Q: The target is the intracellular proteinase inhibitor BsuPI domain-containing protein from Bacillus, and the binder is an antibody Fv.

Target: MENQEVVLSVDAIQEPEQIKFNMSLKNQSERAVEFQFSTGQKFELVVYDSDNKERYRYSKDKMFTQAFQNMTLEPGETYDFSDVWKEVPEPGTYEVKVTFKGKAENLKQVQAVQEFEVK

Starting design: VH: EVQLVESGGGLVQPGGSLRLSCAASGFTFRYSEMNWVRQAPGKGLEWVGEIMRLFGKYTTHYAESVKGRFTISRDDSKNSLYLQMNSLKTEDTAVYYCARFDPGGFPPTGGKNQEDPWGQGTTVTVSS VL: DIVMTQTPLSLSVTPGQPASISCKSSQSLLDGGGYTYLNWVLQKPGQSPQRLIYEVSNRDSGVPDRFSGSGSGTDFTLKISRVEAEDVGVYYCMQLLGLPTFGQGTKLEIK

This is the structural model for those sequences.
Amino acid sequence: MENQEVVLSVDAIQEPEQIKFNMSLKNQSERAVEFQFSTGQKFELVVYDSDNKERYRYSKDKMFTQAFQNMTLEPGETYDFSDVWKEVPEPGTYEVKVTFKGKAENLKQVQAVQEFEVK
Amino acid sequence: EVQLVESGGGLVQPGGSLRLSCAASGFTFRYSEMNWVRQAPGKGLEWVGEIMRLFGKYTTHYAESVKGRFTISRDDSKNSLYLQMNSLKTEDTAVYYCARFDPGGFPPTGGKNQEDPWGQGTTVTVSS
Amino acid sequence: DIVMTQTPLSLSVTPGQPASISCKSSQSLLDGGGYTYLNWVLQKPGQSPQRLIYEVSNRDSGVPDRFSGSGSGTDFTLKISRVEAEDVGVYYCMQLLGLPTFGQGTKLEIK
């Protein structure tokens, strides 16, 4: 956990007919971080059930621009984003994995994993 | 101040070669996708090609009309963009602009959308 | 390549009157991230092109509020509520979903 310059978090919120995922990317360092993206896809988000079966994937059946993009995250700055899985699966324990697709020099790819319950 | 300045245009015969340069200032050039766009006399804008640096590698794409004849390169240490034009044809006659296009694609982040600067253009005339 | 089709190609407007320019793309410009990759570019007489509007409706700095962009998917519109002499030039729609392409341009003149 120590020495992480940029941290990603994810929170899953069950709503009546959907699961909402709120993500937050924070630059905890004193230096600006420049992220580069090879496409318009800024993140990947995958949900697994208790049998490790993939139940949802953000990018499934989506098309993204192939244009190069970049984003600067200033010291202390947070970039918030979200996704919605437009169904509520059977009650149980699920795991969401989020990968931020932006890459920066001398920075490991930023990821978050969170368990959540569906009631 | 964000600025792009093209140079190297001129008169050339069909089949000849010409190299254009674009000097950039006022922005972080190495993180920018750079483009060449041309405009034939009395005509609209036509994208020619792009070059970007992703993760230490340079990637280029070209319009079909110039593929195989034109080569885009850049020198990030000199903030410079280049267009090498070979096997020139009369239909390549145009004003050539260099430009940075910021495609966007982020939710509003207050002040993060960058300018799309264009240079003043340099004229290439291909005629016998 | 994504084809961009503008109508009209030429427009002559009495000063103070509105103008409207249509742009249609050969495929949706909305990507899976929820961004619509459509910009408007203006080239004034004797000048280089300059971006006017990004992502359908956002005016660049210094662009008067009489300019407005709208649309979604494949159908887009640029409106000028009250045309002024300084608005003359050629207006292009431009997409950045794929390899960049431009509409044919719409020449705006004052009559």
């Amino acid at each position: 956990m120590e020495n992480q310059e940029v941290v990603l978090s994810v929170d899953a919120i069950q709503e009546p007919e959907q699961i909402k995922f709120n993500m937050s990317l924070k630059n905890q360092s004193e230096r600006a971080v420049e992220f580069q993206f090879s496409t318009g896809q800024k993140f990947e988000l995958v949900v697994y059930d208790s049998d490790n079966k993939e139940r949802y994937r953000y990018s499934k059946d989506k098309m993204f621009t192939q244009a190069f993009q970049n984003m600067t995250l200033e010291p202390g700055e947070t970039y918030d984003f979200s996704d919605v899985w437009k169904e509520v699966p059977e009650p149980g324990t699920y795991e969401v994995k989020v990968t931020f697709k932006g890459k920066a020099e001398n920075l490991k790819q930023v990821q978050a994993v969170q368990e959540f319950e569906v009631k | 101040e964000v600025q792009l300045v093209e140079s190297g245009g001129g008169l050339v015969q069909p089949g000849g070669s010409l190299r254009l340069s674009c000097a950039a200032s006022g922005f972080t050039f190495r993180y920018s996708e750079m483009n060449w766009v041309r405009q034939a006399p009395g005509k609209g804008l036509e994208w020619v090609g792009e070059i970007m640096r992703l993760f230490g590698k340079y990637t280029t794409h070209y319009a079909e009309s110039v593929k195989g004849r034109f080569t885009i390169s850049r020198d990030d240490s000199k903030n410079s963009l280049y267009l090498q034009m070979n096997s020139l044809k009369t239909e390549d006659t145009a004003v050539y602009y260099c430009a940075r296009f910021d495609p966007g694609g982020f939710p509003p982040t207050g002040g993060k959308n960058q300018e799309d600067p264009w240079g003043q253009g340099t004229t290439v005339t291909v005629s016998s | 390549d994504i084809v961009m089709t503008q109508t009209p190609l030429s427009l002559s407007v009495t000063p103070g009157q509105p103008a409207s320019i249509s742009c249609k793309s050969s495929q949706s410009l909305l990507d899976g991230g929820g961004y619509t990759y459509l910009n408007w570019v203006l080239q004034k007489p004797g000048q280089s092109p300059q971006r006017l509007i990004y992502e359908v409706s956002n005016r660049d700095s210094g662009v008067p509020d009489r300019f407005s962009g709208s649309g979604s998917g494949t159908d887009f519109t640029l409106k000028i509520s009250r045309v002024e002499a300084e608005d003359v030039g050629v207006y292009y729609c431009m997409q950045l979903l794929g390899l960049p392409t431009f509409g044919q341009g719409t020449k705006l003149e004052i009559k």

How does this design sit on the target?

A: All structures and binding outcomes here are computed predictions, not measurements. Numbering is sequential along each chain.

Heavy-chain Phe106, in CDR-H3, lies among target Phe37, Lys42, Gln69, Met71 and Tyr79. CDR-H2 covers target Gln36 and Phe68, and heavy-chain Arg30 forms a salt bridge with target Glu105. The light-chain loops meet the target loop from Met63 to Thr65.

Q: What is your best estimate: does heavy-chain p.Leu54Tyr with light-chain p.Asp31Tyr strengthen, weaken or preserve binding?

A: It weakens binding greatly, by this estimate. Heavy-chain Leu54 rests against target Gln36, Ser38 and Phe68, while light-chain Asp31 touches target Phe64 and hydrogen-bonds to the Thr65 backbone. A tyrosine may be too bulky at either site, but the mutant has no reliable pose to show this. The start remains the working design.

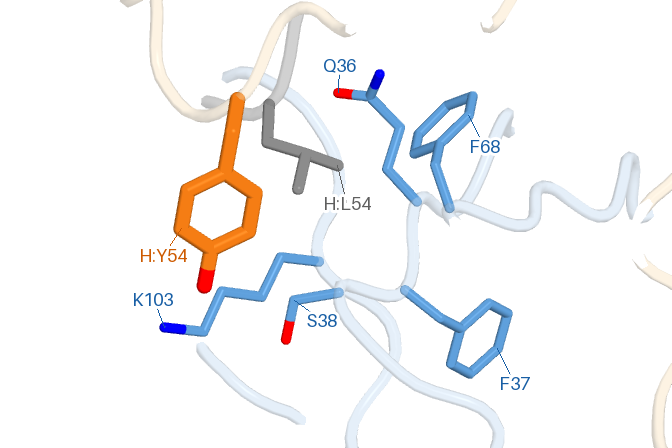
Heavy-chain p.Leu54Tyr is overlaid on the earlier pose, with the old side chain gray, the new one orange, and target residues including Gln36, Ser38 and Phe68 blue. Dashes in these pictures mark polar contacts in a single prediction; some don't hold up in repeat predictions, and the text doesn't count them.

Q: Characterise the effect of light-chain p.Gly33Ile on binding.

A: Very unfavourable: predicted binding suffers badly. This CDR-L1 glycine only grazes target Tyr58 and Phe64. The mutant cannot be placed with confidence, but a branched side chain may crowd that spot or distort the loop.

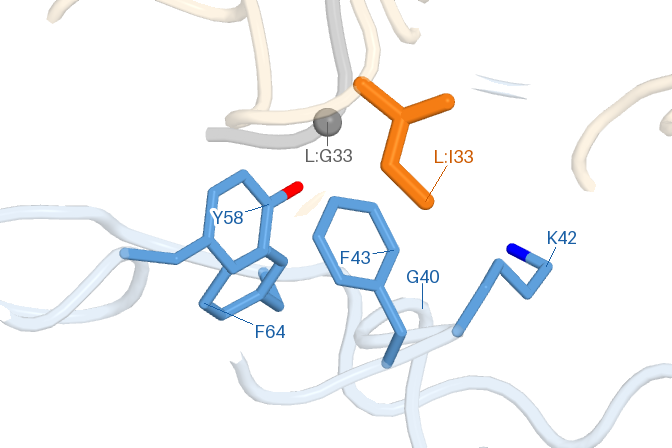
Light-chain p.Gly33Ile is shown with target Lys42, Tyr58 and Phe64.

Q: Does the mutant with heavy-chain p.Arg30Lys and p.Arg53Tyr still hold onto the target as well?

A: No, it is predicted to hold on far less well. Heavy-chain Arg30 pairs with target Glu105, and heavy-chain Arg53 makes a backbone hydrogen bond to target Gln36. Lysine keeps the charge with less reach, while tyrosine replaces a flexible cation with a ring. No dependable pose emerges, and either swap could be responsible.

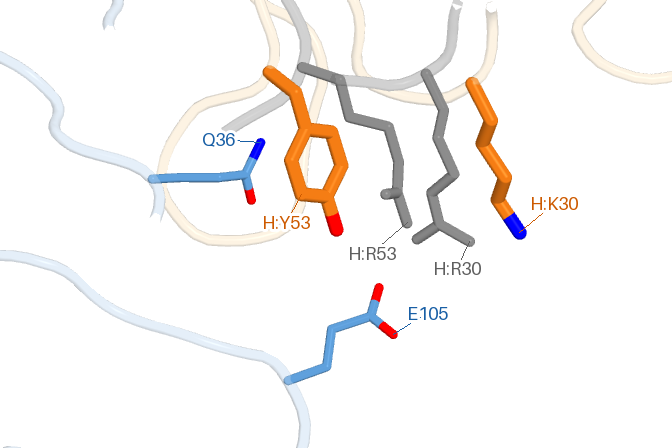
Heavy-chain p.Arg30Lys and p.Arg53Tyr are overlaid on the earlier pose beside target Gln36 and Glu105.

Q: Does heavy-chain p.Gly105Tyr strengthen binding?

A: No, computed binding gets much weaker. This glycine hydrogen-bonds through its backbone to target Lys42, right beside heavy-chain Phe106. The mutant's placement is uncertain, but the loop tip probably needs glycine's small size or backbone freedom.

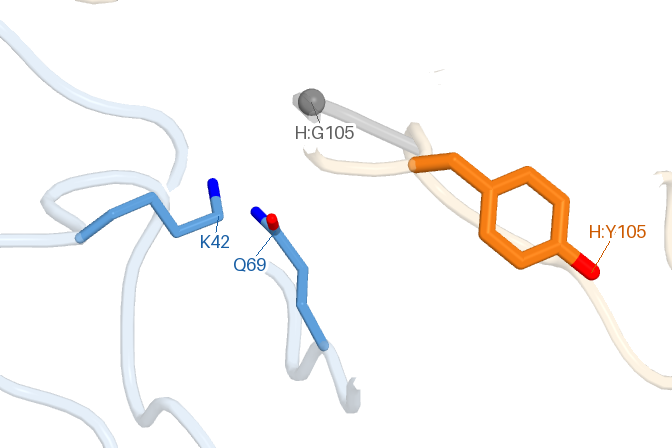
Heavy-chain p.Gly105Tyr is overlaid on the earlier pose near target Lys42 and Gln69.

Q: Would heavy-chain p.Leu54Ile with p.Gly104Asn outcompete the working design?

A: No, it would be expected to lose. Isoleucine moves the branch point of a side chain that lies against target Gln36, Ser38 and Phe68. Asparagine adds bulk where glycine just brushes target Gln69. Either could disturb the fit, and there is no trustworthy pose to inspect.

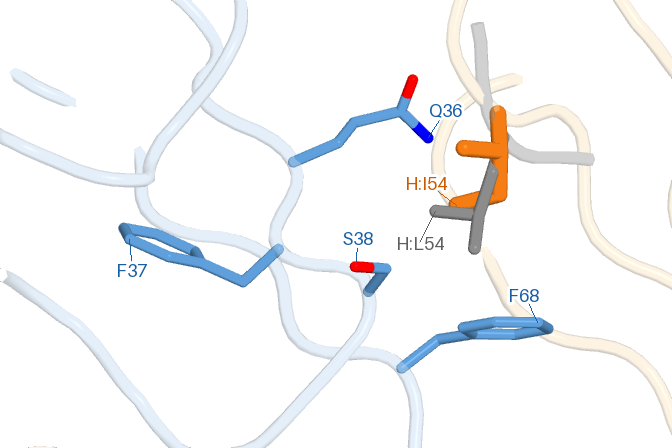
Heavy-chain p.Leu54Ile is shown with target Gln36, Phe37, Ser38 and Phe68.

Q: By your estimate, does light-chain p.Tyr37Asn strengthen, weaken or preserve binding?

A: It weakens binding sharply, by this estimate. The tyrosine leans on target Thr65, and the shorter asparagine probably cannot fill that space, although the mutant's position is unresolved.

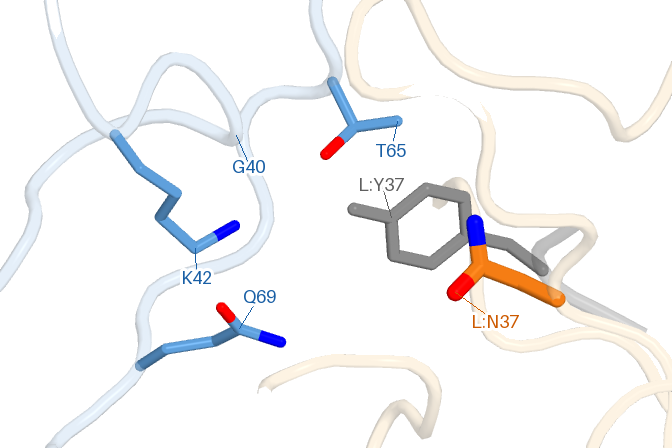
Light-chain p.Tyr37Asn appears with target Lys42, Thr65 and Gln69.

Q: How would you characterise heavy-chain p.Gly111Arg?

A: Favourable: modelled binding improves, and the swap joins the working design. Neither glycine nor arginine makes a consistent target contact in this comparison, and light-chain Leu96 loses its backbone hydrogen bond to target Thr65. These contacts do not explain the gain.

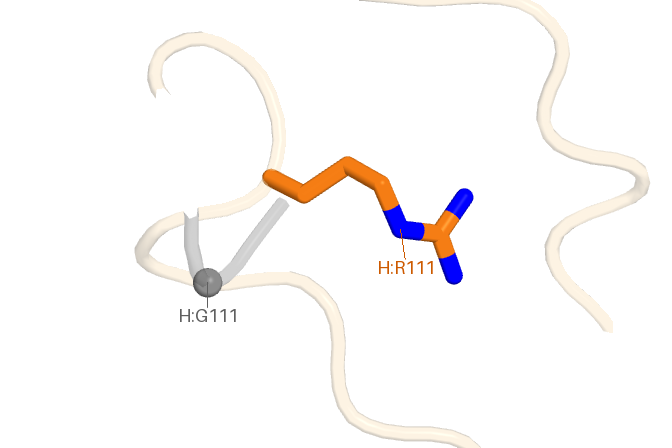
Heavy-chain p.Gly111Arg is shown with no target residue near enough to draw.

Q: Does the heavy-chain p.Phe106Pro mutant hold on as well as before?

A: No, it is predicted to hold on less well. The phenylalanine touches target Phe37, Lys42, Gln69, Asn70, Met71 and Tyr79, whereas proline merely skims Lys42. Light-chain Leu96 and Leu97 gain backbone hydrogen bonds to target Thr65 and Gln66 respectively, but these apparently cannot replace a ring in that partly hydrophobic patch.

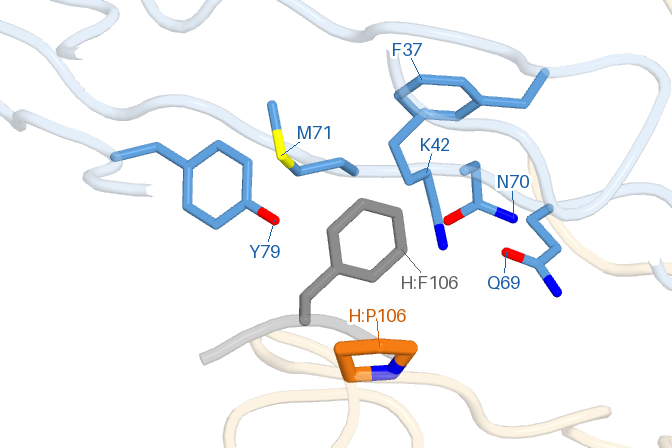
Heavy-chain p.Phe106Pro is shown among target Phe37, Lys42, Met71 and Tyr79.

Q: Does heavy-chain p.Pro107Trp make binding stronger?

A: No, predicted binding gets far weaker. Proline sits against target Tyr79, while tryptophan lies against target Lys42 instead. Light-chain Leu96 regains its bond to target Thr65, but losing proline's compact fit or its restraint on the loop may matter more.

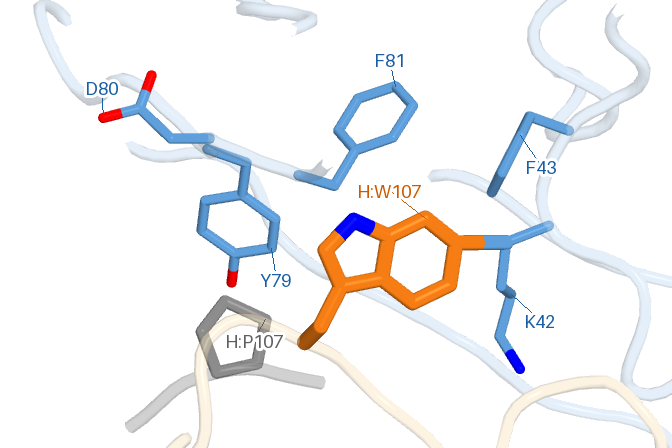
Heavy-chain p.Pro107Trp appears with target Lys42, Phe43 and Tyr79.

Q: Would heavy-chain p.Gly104Asn with light-chain p.Tyr37Thr outcompete the working design?

A: No, it is expected to lose by a wide margin, and it finds no convincing pose. Heavy-chain Gly104 lightly touches target Gln69. Light-chain Tyr37 now hydrogen-bonds to that glutamine as well as resting on target Thr65, and threonine is probably too short to do both. That fits the earlier asparagine result at light-chain position 37, though the heavy-chain swap may contribute.

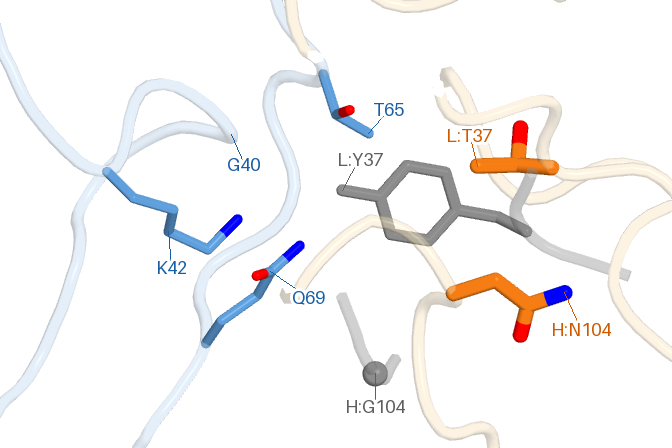
Light-chain p.Tyr37Thr and heavy-chain p.Gly104Asn are shown with target Lys42, Thr65 and Gln69.

Q: What is your best estimate for light-chain p.Leu97Phe?

A: It strengthens binding, by this estimate, and is carried forward with heavy-chain Arg111. Both leucine and phenylalanine press against target Thr65 and make a backbone hydrogen bond to it. The broader ring may cover the threonine better, but the contacts themselves are unchanged.

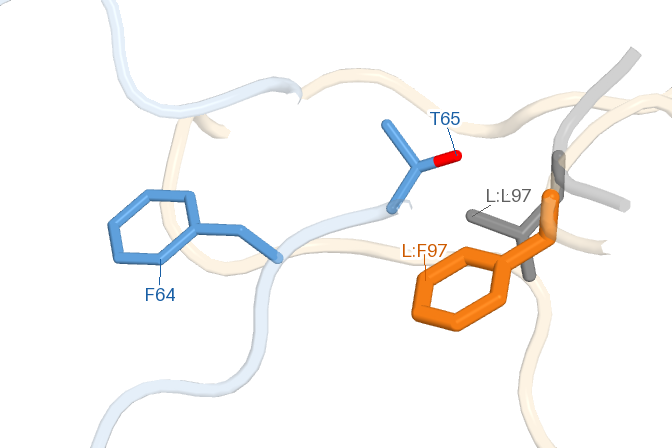
Light-chain p.Leu97Phe is shown beside target Phe64 and Thr65.

Q: Characterise heavy-chain p.Phe55Asp together with light-chain p.Asp31Tyr.

A: Strongly unfavourable: computed binding suffers, and the pose becomes uncertain. Heavy-chain Phe55 lies against target Gln36, Ser38 and Lys103, with a backbone hydrogen bond to Gln36. Aspartate offers much less packing surface. The light-chain swap removes the aspartate that bonds to the target Thr65 backbone. Both mutants carrying it fare poorly, but neither isolates it.

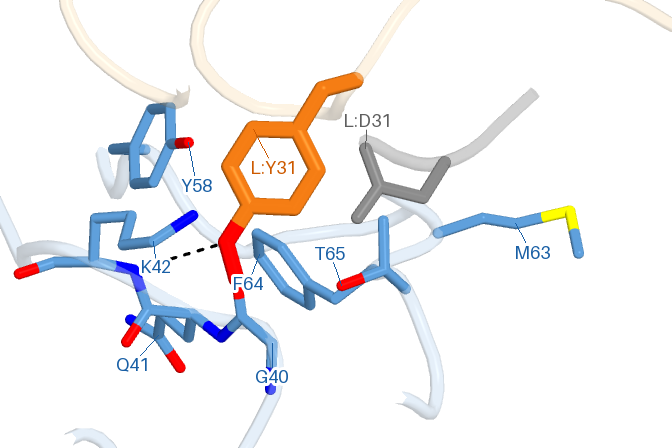
Light-chain p.Asp31Tyr appears with target Met63, Phe64 and Thr65.

Q: With heavy-chain p.Pro107Tyr and light-chain p.Gly33Met, does the binder hold on as well?

A: No, its predicted hold is far weaker. The tyrosine only grazes target Met71 and Tyr79, much as proline grazes Tyr79 in the working design. The methionine reaches target Lys42, Phe43 and Phe64, and heavy-chain Pro108 gains contact with target Met71, Leu73 and Glu77.

However, heavy-chain Arg53 loses a salt bridge to target Glu105, heavy-chain Gly105 its bond to target Lys42, and heavy-chain Arg111 the contact it now has with target Met71. The added bulk seems to shift the interface into a poorer arrangement.

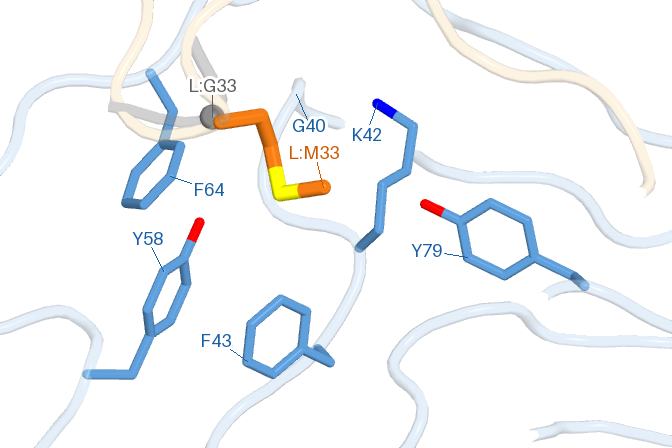
Light-chain p.Gly33Met is shown with target Lys42, Phe43, Tyr58 and Phe64.

Q: Do heavy-chain p.Glu33Met and p.Arg53Asn strengthen binding?

A: Yes, they strengthen predicted binding, and both are kept. Glutamate scarcely reaches target Phe68, whereas methionine settles against Phe68 and Gln69, and its nonpolar chain plausibly suits the ring better. Asparagine hydrogen-bonds to target Gln36, replacing arginine's backbone bond there but giving up the salt bridge to target Glu105.

Elsewhere, heavy-chain Tyr31 gains contact with target Glu105, and heavy-chain Asp102 gains hydrogen bonds to target Asn70. Heavy-chain Leu54 loses contact with target Ser38 and Phe68, and heavy-chain Phe55 loses its backbone bond to target Gln36. Neither swap can take the credit alone.

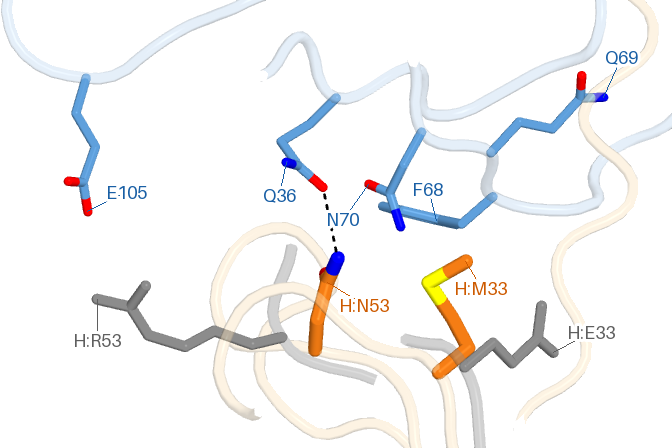
Heavy-chain p.Glu33Met and p.Arg53Asn appear with target Gln36, Phe68, Gln69 and Glu105.

Q: Which design is best overall?

A: The one with heavy-chain p.Glu33Met, p.Arg53Asn and p.Gly111Arg, plus light-chain p.Leu97Phe. It is predicted to bind far better than the start, with a confidently modelled interface.

Its sequence is: VH: EVQLVESGGGLVQPGGSLRLSCAASGFTFRYSMMNWVRQAPGKGLEWVGEIMNLFGKYTTHYAESVKGRFTISRDDSKNSLYLQMNSLKTEDTAVYYCARFDPGGFPPTGRKNQEDPWGQGTTVTVSS VL: DIVMTQTPLSLSVTPGQPASISCKSSQSLLDGGGYTYLNWVLQKPGQSPQRLIYEVSNRDSGVPDRFSGSGSGTDFTLKISRVEAEDVGVYYCMQLFGLPTFGQGTKLEIK

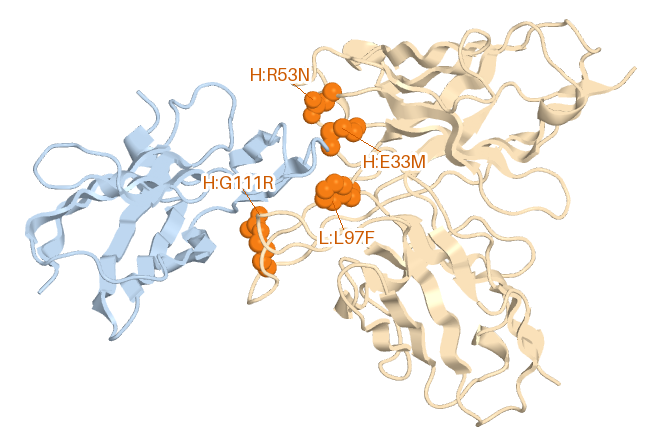
The whole complex shows the target in pale blue and the binder in pale orange, with side chains that differ from the start as orange spheres.

Q: What does this target want from a binder?

A: The predictions favour an aromatic ring at heavy-chain 106 against target Phe37, Met71 and Tyr79, flanked by heavy-chain Gly105 and Pro107. They also favour heavy-chain Arg111, which in the best design touches target Met71, bonds to the Thr72 backbone and pairs with Glu77. Heavy-chain Met33 and Asn53 are favoured as a pair, offering a nonpolar surface to target Phe68 and a hydrogen bond to Gln36. Heavy-chain Arg30 and Asp102 supply polar partners for target Glu105 and Asn70.

Around target Thr65, the preference is for the rings of light-chain Tyr37 and Phe97, with light-chain Asp31 retained for its hydrogen bond. The predictions argue against bulk at light-chain 33 or heavy-chain 105 and 107, and against trading the rings at heavy-chain 106 or light-chain 37 for small side chains.